The starting design is a nanobody that sits against helices and neighbouring loops of an acylphosphatase from Bdellovibrionales. All structures and binding outcomes here come from computer prediction, not experiment.

Target: MSLVLRHYLISGRVQGVGYRAFSQEQAESLGLKGWVRNLNSGEVEILAEGSPFALQEFEKALKEGPASSQVDGLKFVDLSDPMELSGFEVIENGEEPWRKDSFV

Starting nanobody: EVQLVESGGGLVQPGGSLRLSCVGSGRTLSDYIVGWYRQAPGQEPEFLARIILTGRTFYADSVKGRFTISRDLAKSTVYLQMDYLKPEDTAVYYCNAFALFEDDEAWGQGTQVTVSS

The two are predicted to dock like this:
């Protein structure tokens, strides 16, 4: 199966503007699994898993953002080996960007 | 593979209504997320509405309150009811279907909607 696990950092006026709730709704509509959070440095961080088509559509929505946002940058990397994730959740703020090796 | 055919487009006056149909074949639509997009000349495609496997629906802000997506799985058909149409709704309308856990995704050929006074 062709699932992709993708890690995003979104910069701009993206905190305090409903961006996380917007991201969750978009991800649910596309069948994506993962999570979204604010970073204390000001970015929004997303881990999302799904089909390449779903992720492409998600990225279009993320670049637009909700009406009160301004997206200045969207960077992503693909991670090896998909993870078994359930749902798409808004999670607690983070200090540093998530790293896959922090699980071990 | 799923195949999709749209119908129901045409010429309509401002304030009018149309119902588009998207008929799936080859596979049943019960395993697919199905959506509607539109594209005006010189523009990128715009997402309009989506219905997911549970029947839950999602809409772009530009069409909320005017457009309604629905489905009839027994007929393998997804509908887009479009009300209070405006000249800005003039575009080619496409349906799209994709499976969550298979590499199976399709677009219809498109149906023209023209809203003109």

Numbering runs sequentially along each chain rather than by an antibody scheme, and substitutions always belong to the binder.

The binder's CDR2 meets one helix: R56 forms a salt bridge with target E28, R50 hydrogen-bonds to target S29, and I52 and F58 pack alongside. I33 in CDR1 touches target L30. On another helix, target F53 is surrounded by CDR3's N96, F98 and E105 and framework W107, while framework Y37 hydrogen-bonds to target E57. Each round is compared with the baseline, the best design so far.

## Round 1

What does R56K/F58Y/F98Y/F101G do across CDR2 and CDR3? It underperforms in silico and has no reliable pose. It alters the salt bridge to target E28 and adds hydroxyls to two packing rings, but no substitution can be singled out.

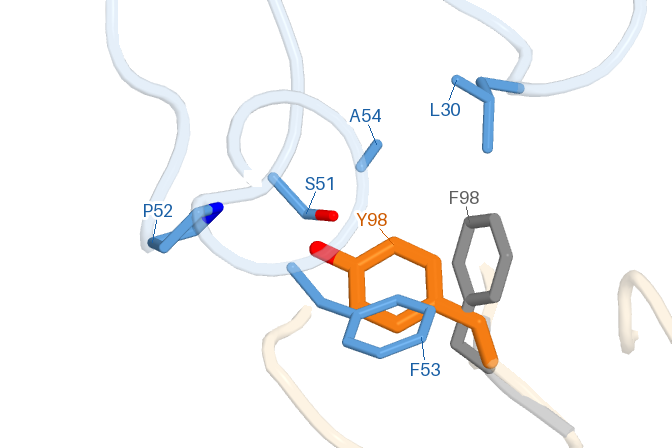
F98Y is overlaid on the baseline pose near target L30, F53 and A54, with the old side chain gray, the new orange and target residues blue. In every panel, a dashed line is a polar contact in that particular model; only those that persist from model to model count as bonds in the text.

## Round 2

How does F58Y/N96R/L100F fare? Predicted binding is weaker, and the placement uncertain. Larger side chains replace N96 against target F53 and L100 against target G31, so crowding is one possible cause.

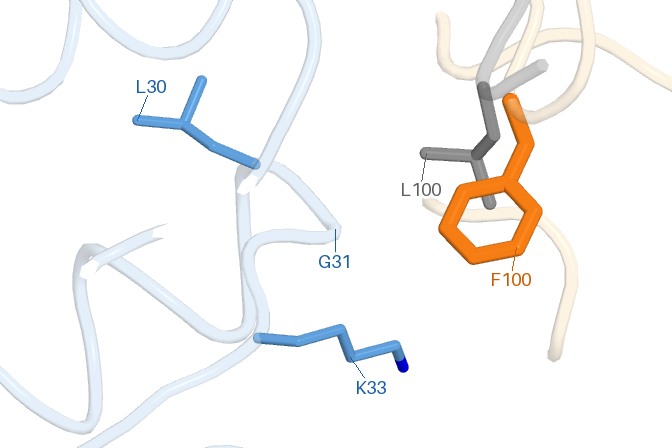
L100F is overlaid on the baseline pose near target L30, G31 and K33.

## Round 3

What about F58M/F98L/L100I, which keeps all three positions hydrophobic? It ranks lower, with no dependable pose. The rings that covered target E25, E28 and S29 and target L30, F53 and A54 are gone, suggesting that shape matters as well as hydrophobicity.

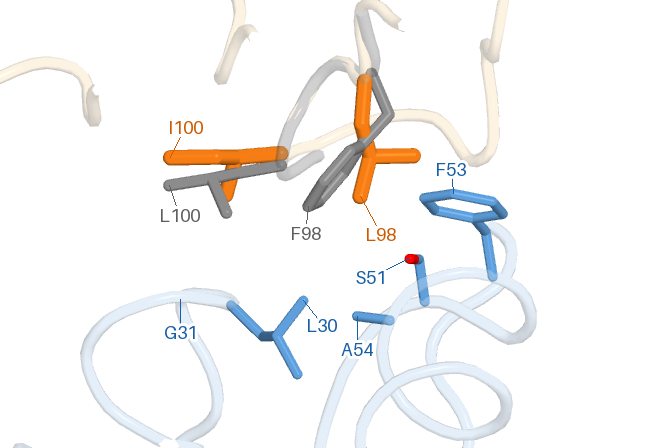
F98L/L100I is overlaid on the baseline pose near target L30, G31 and F53.

## Round 4

Does I33S/I52L/L100S/F101Y help? The variant underperforms in silico and cannot be placed confidently. Serines replace the hydrophobic groups that met target L30 and G31, which may cost packing, though four changes obscure the cause.

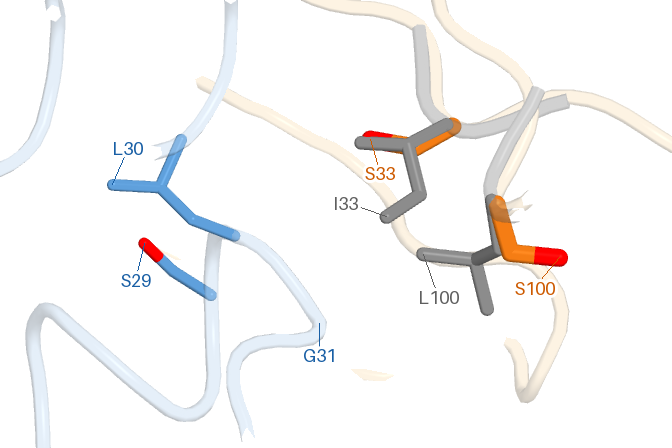
L100S/I33S is overlaid on the baseline pose near target S29, L30 and G31.

## Round 5

Where does R50N/F101L/D103Q/E105Y rank? Lower, and its pose is unresolved. Asparagine may be too short to reproduce R50's hydrogen bond to target S29, but the CDR3 substitutions could equally be responsible.

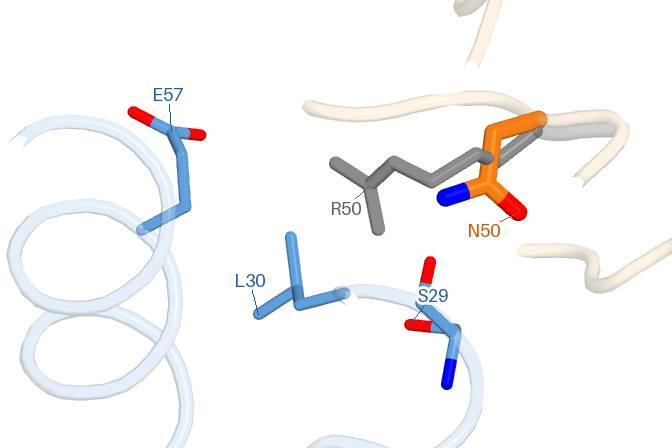
R50N is overlaid on the baseline pose near target S29, L30 and E57.

## Round 6

What happens with F101W alone in CDR3? Predicted binding weakens, and no trustworthy pose emerges. F101 only grazes target M1, so its contacts do not explain this. The larger ring may disturb the loop.

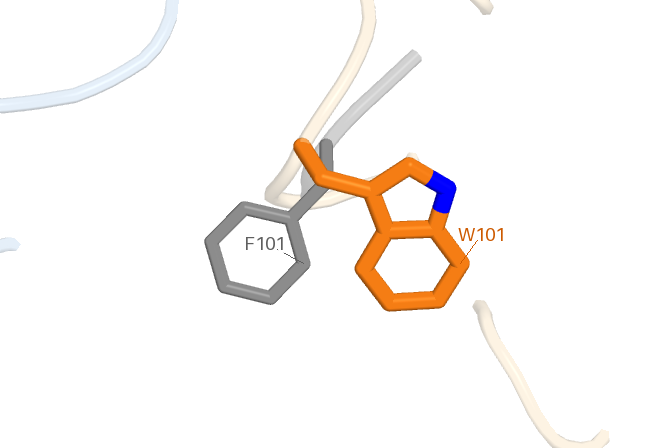
F101W is shown with no target residue close enough to draw.

## Round 7

How does CDR3 take F98Y/L100F/E105D? The design ranks lower, without a convincing pose. Two substitutions alter residues packed on target F53 and the third adds bulk beside target G31, so the cause is unclear. The starting design remains the baseline.

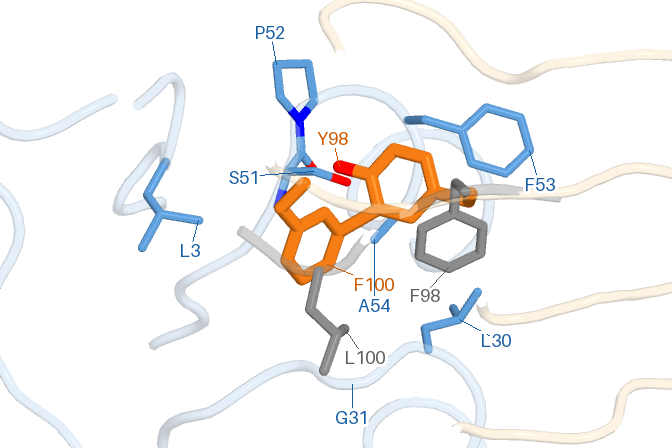
L100F/F98Y is overlaid on the baseline pose near target L30, G31 and F53.

## Round 8

What comes of D31S/L100A/F101Y, spanning CDR1 and CDR3? It outperforms the baseline in silico and replaces it. A100 keeps leucine's contact with target G31 and gains a backbone-to-backbone hydrogen bond with target S51. Y101 packs against target L3, where phenylalanine only brushed target M1. Binder position 31 makes no steady contact either way. CDR3 seems to settle closer, though the credit cannot be divided.

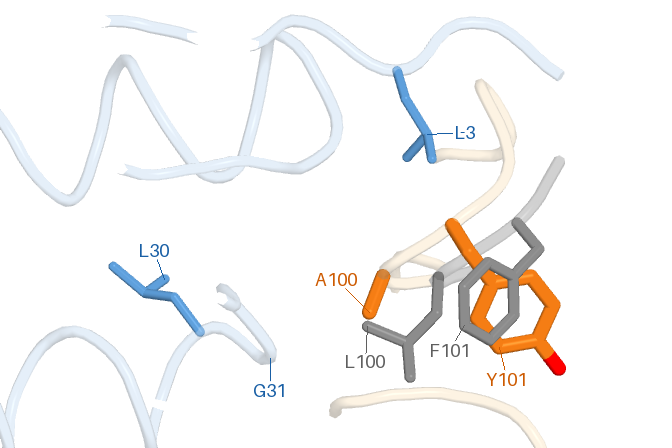
L100A/F101Y is shown with target L3, L30 and G31.

## Round 9

What does E105V do by itself in CDR3? Predicted binding is much stronger, and valine is carried forward. Both side chains pack against target F53, so the likely difference is chemical. A charged carboxylate is costly to shield from water beside an aromatic ring, whereas valine offers a compact nonpolar surface.

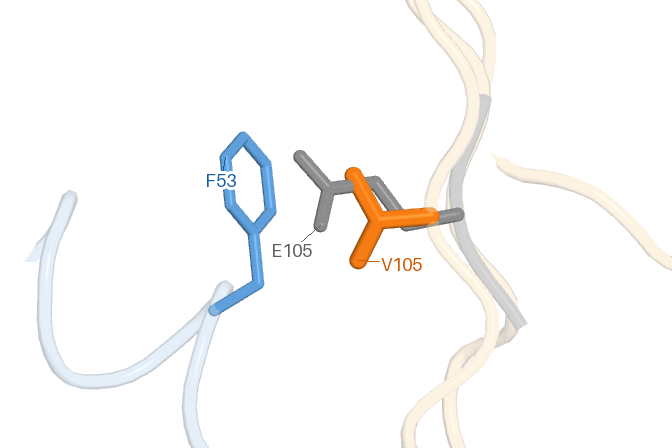
E105V is shown with target F53.

## Round 10

How does V34T/L53S/A99S/E102A, touching every CDR, compare? It ranks higher and becomes the baseline. Where A99 only skimmed target S51, S99 makes a backbone hydrogen bond to it. A102 lightly touches target S2 and S51, and binder positions 34 and 53 still lack steady contacts. The new bond may contribute, but no substitution is isolated.

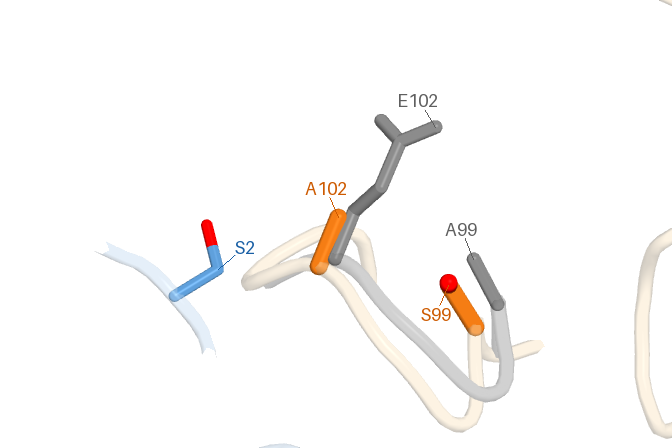
E102A/A99S is shown with target S2.

## Round 11

What is the effect of R50I/Y101N/D103Y? Predicted binding is far weaker, and the pose becomes unreliable. Isoleucine cannot supply R50's side-chain hydrogen bonding, and asparagine lacks the ring that met target L3. Tyrosine replaces D103, which in this baseline packs on target P52 and makes a backbone hydrogen bond to target S2. Any of these could matter.

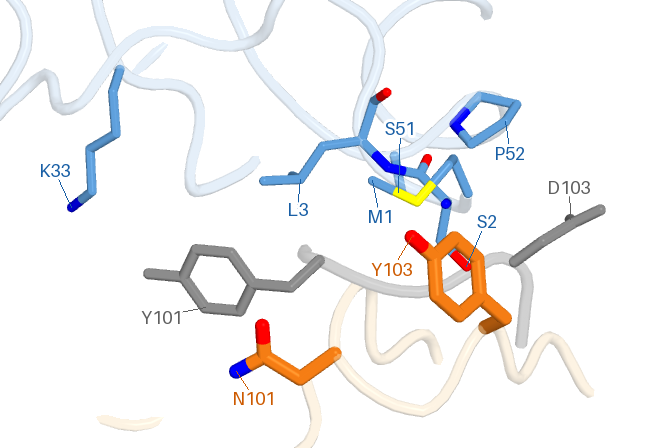
D103Y/Y101N is overlaid on the baseline pose near target S2, L3 and P52.

## Round 12

Does F58Y/A100W/Y101D suit the site? It underperforms by a wide margin in silico. W100 keeps alanine's contacts and reaches target L3, but D101 barely meets that leucine and Y58 loses target E28. Elsewhere, N96 leaves target F53, S99 loses its bond to target S51, and D103 leaves target P52. The scattered losses suggest that CDR3 shifts.

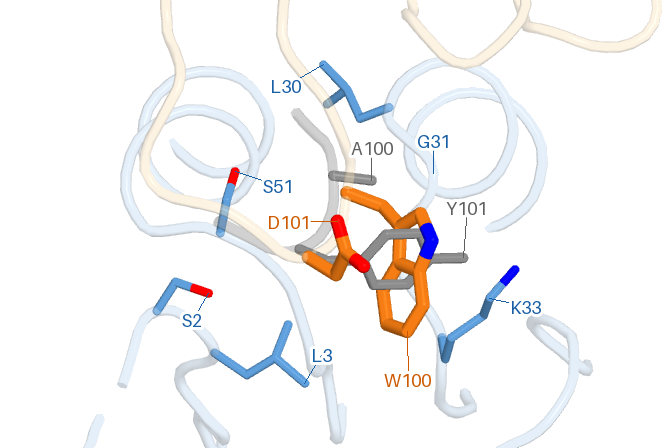
A100W/Y101D is shown with target L3, G31 and S51.

## Round 13

What follows from S99G alone in CDR3? It ranks lower. The backbone hydrogen bond to target S51 survives, but D103 no longer packs on target P52. Glycine's flexibility may loosen the loop, with effects several residues away.

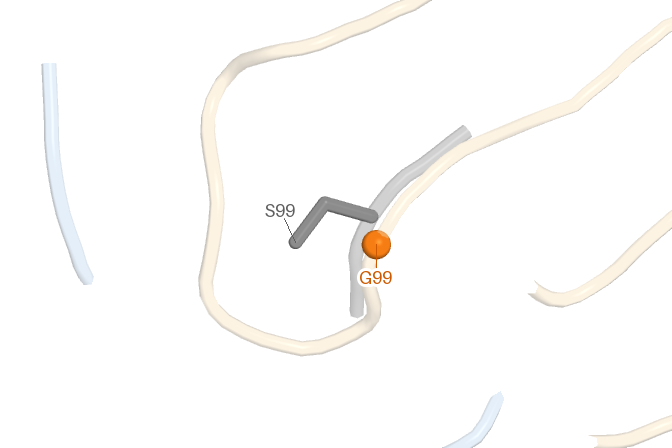
S99G is shown with no target residue close enough to draw.

## Round 14

How does F58S/N96S/S99V/D103T perform? It ranks far lower, with no credible placement. Serine cannot cover the helix at target E25, E28 and S29 as F58 does. Residues meeting target S51, P52 and F53 also change, so the loss may have several sources.

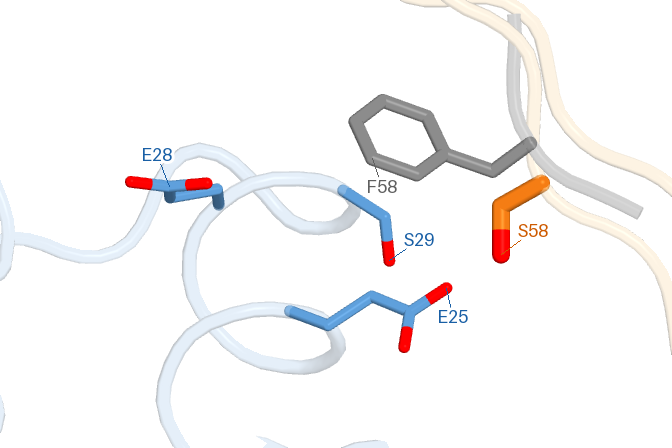
F58S is shown with target E25, E28 and S29.

## Round 15

What about R50G/F98H/Y101H/A102R? Predicted binding is much weaker, and the pose is undetermined. Glycine removes the side chain that met target S29 and L30, while histidines put more polar rings where F98 and Y101 found nonpolar partners. Their separate effects are unknown.

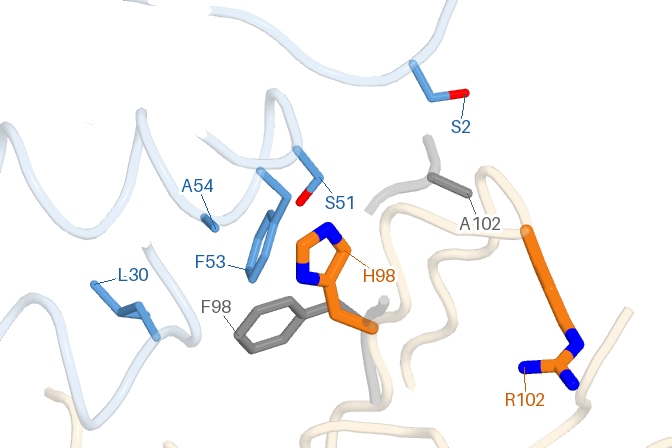
F98H/A102R is overlaid on the baseline pose near target S2, L30 and F53.

## Round 16

Does D103E, one extra methylene in CDR3, make a difference? It underperforms in silico. Glutamate still packs on target P52, but the backbone hydrogen bond to target S2 disappears. Since the charge is unchanged, side-chain length probably affects how this stretch sits.

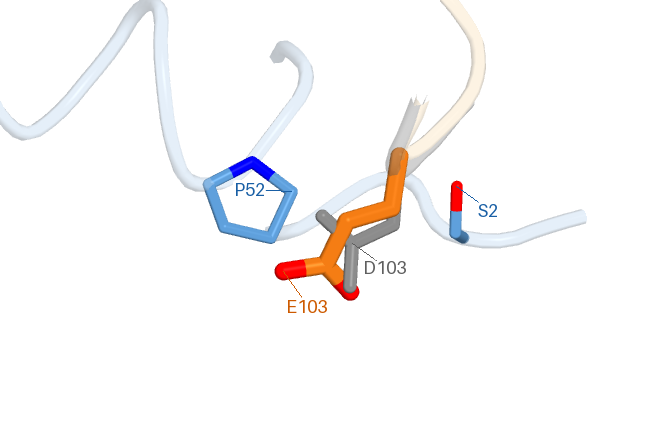
D103E is shown with target S2 and P52.

## Round 17

Where does S53I/A100I/D103E land? Far lower in the ranking. I100 only grazes target G31 and loses the backbone bond to target S51, while E103 retains just glancing contacts. S99's bond to target S51 and Y101's packing on target L3 also vanish, and binder position 53 still makes no steady contact. D103E is unfavorable alone, and branched isoleucine at 100 may displace the loop further.

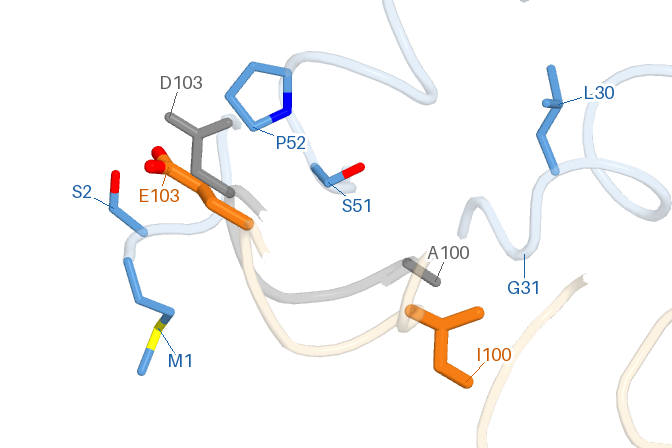
A100I/D103E is shown with target S2, G31, S51 and P52.

## What this target wants

The overall best design comes from round 10 and carries D31S/V34T/L53S/A99S/L100A/F101Y/E102A/E105V. It ranks far higher than the start and has a confidently predicted interface.

Final nanobody: EVQLVESGGGLVQPGGSLRLSCVGSGRTLSSYITGWYRQAPGQEPEFLARIISTGRTFYADSVKGRFTISRDLAKSTVYLQMDYLKPEDTAVYYCNAFSAYADDVAWGQGTQVTVSS

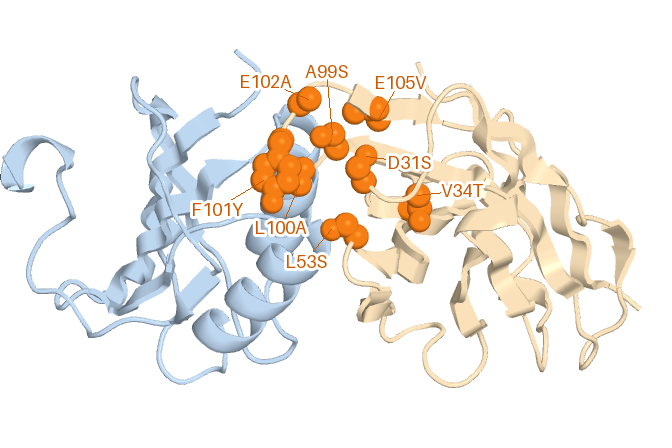
The final complex shows the target in pale blue, the binder in pale orange and the side chains that differ from the start as orange spheres.

The predictions favor a largely nonpolar surround for target F53, built from the binder's F98, V105 and W107 beside N96. Valine in place of glutamate at 105 is the clearest single gain.

They also favor a CDR3 whose backbone hydrogen-bonds to target S51 and S2. Serine at 99 and aspartate at 103 each beat a close alternative. Alanine at 100 and tyrosine at 101, which packs on target L3, are supported only in combination.

The best design retains arginines at 50 and 56 for target S29 and E28, hydrophobic I33, I52 and F58 along that helix, and Y37 for target E57. None is changed alone, so their individual importance is unproven.

The predictions disfavor glutamate at 103 or 105, glycine at 99 and, in the starting design, tryptophan at 101. More tentatively, they argue against bulky replacements for A100 and against giving up R50, F58 or F98.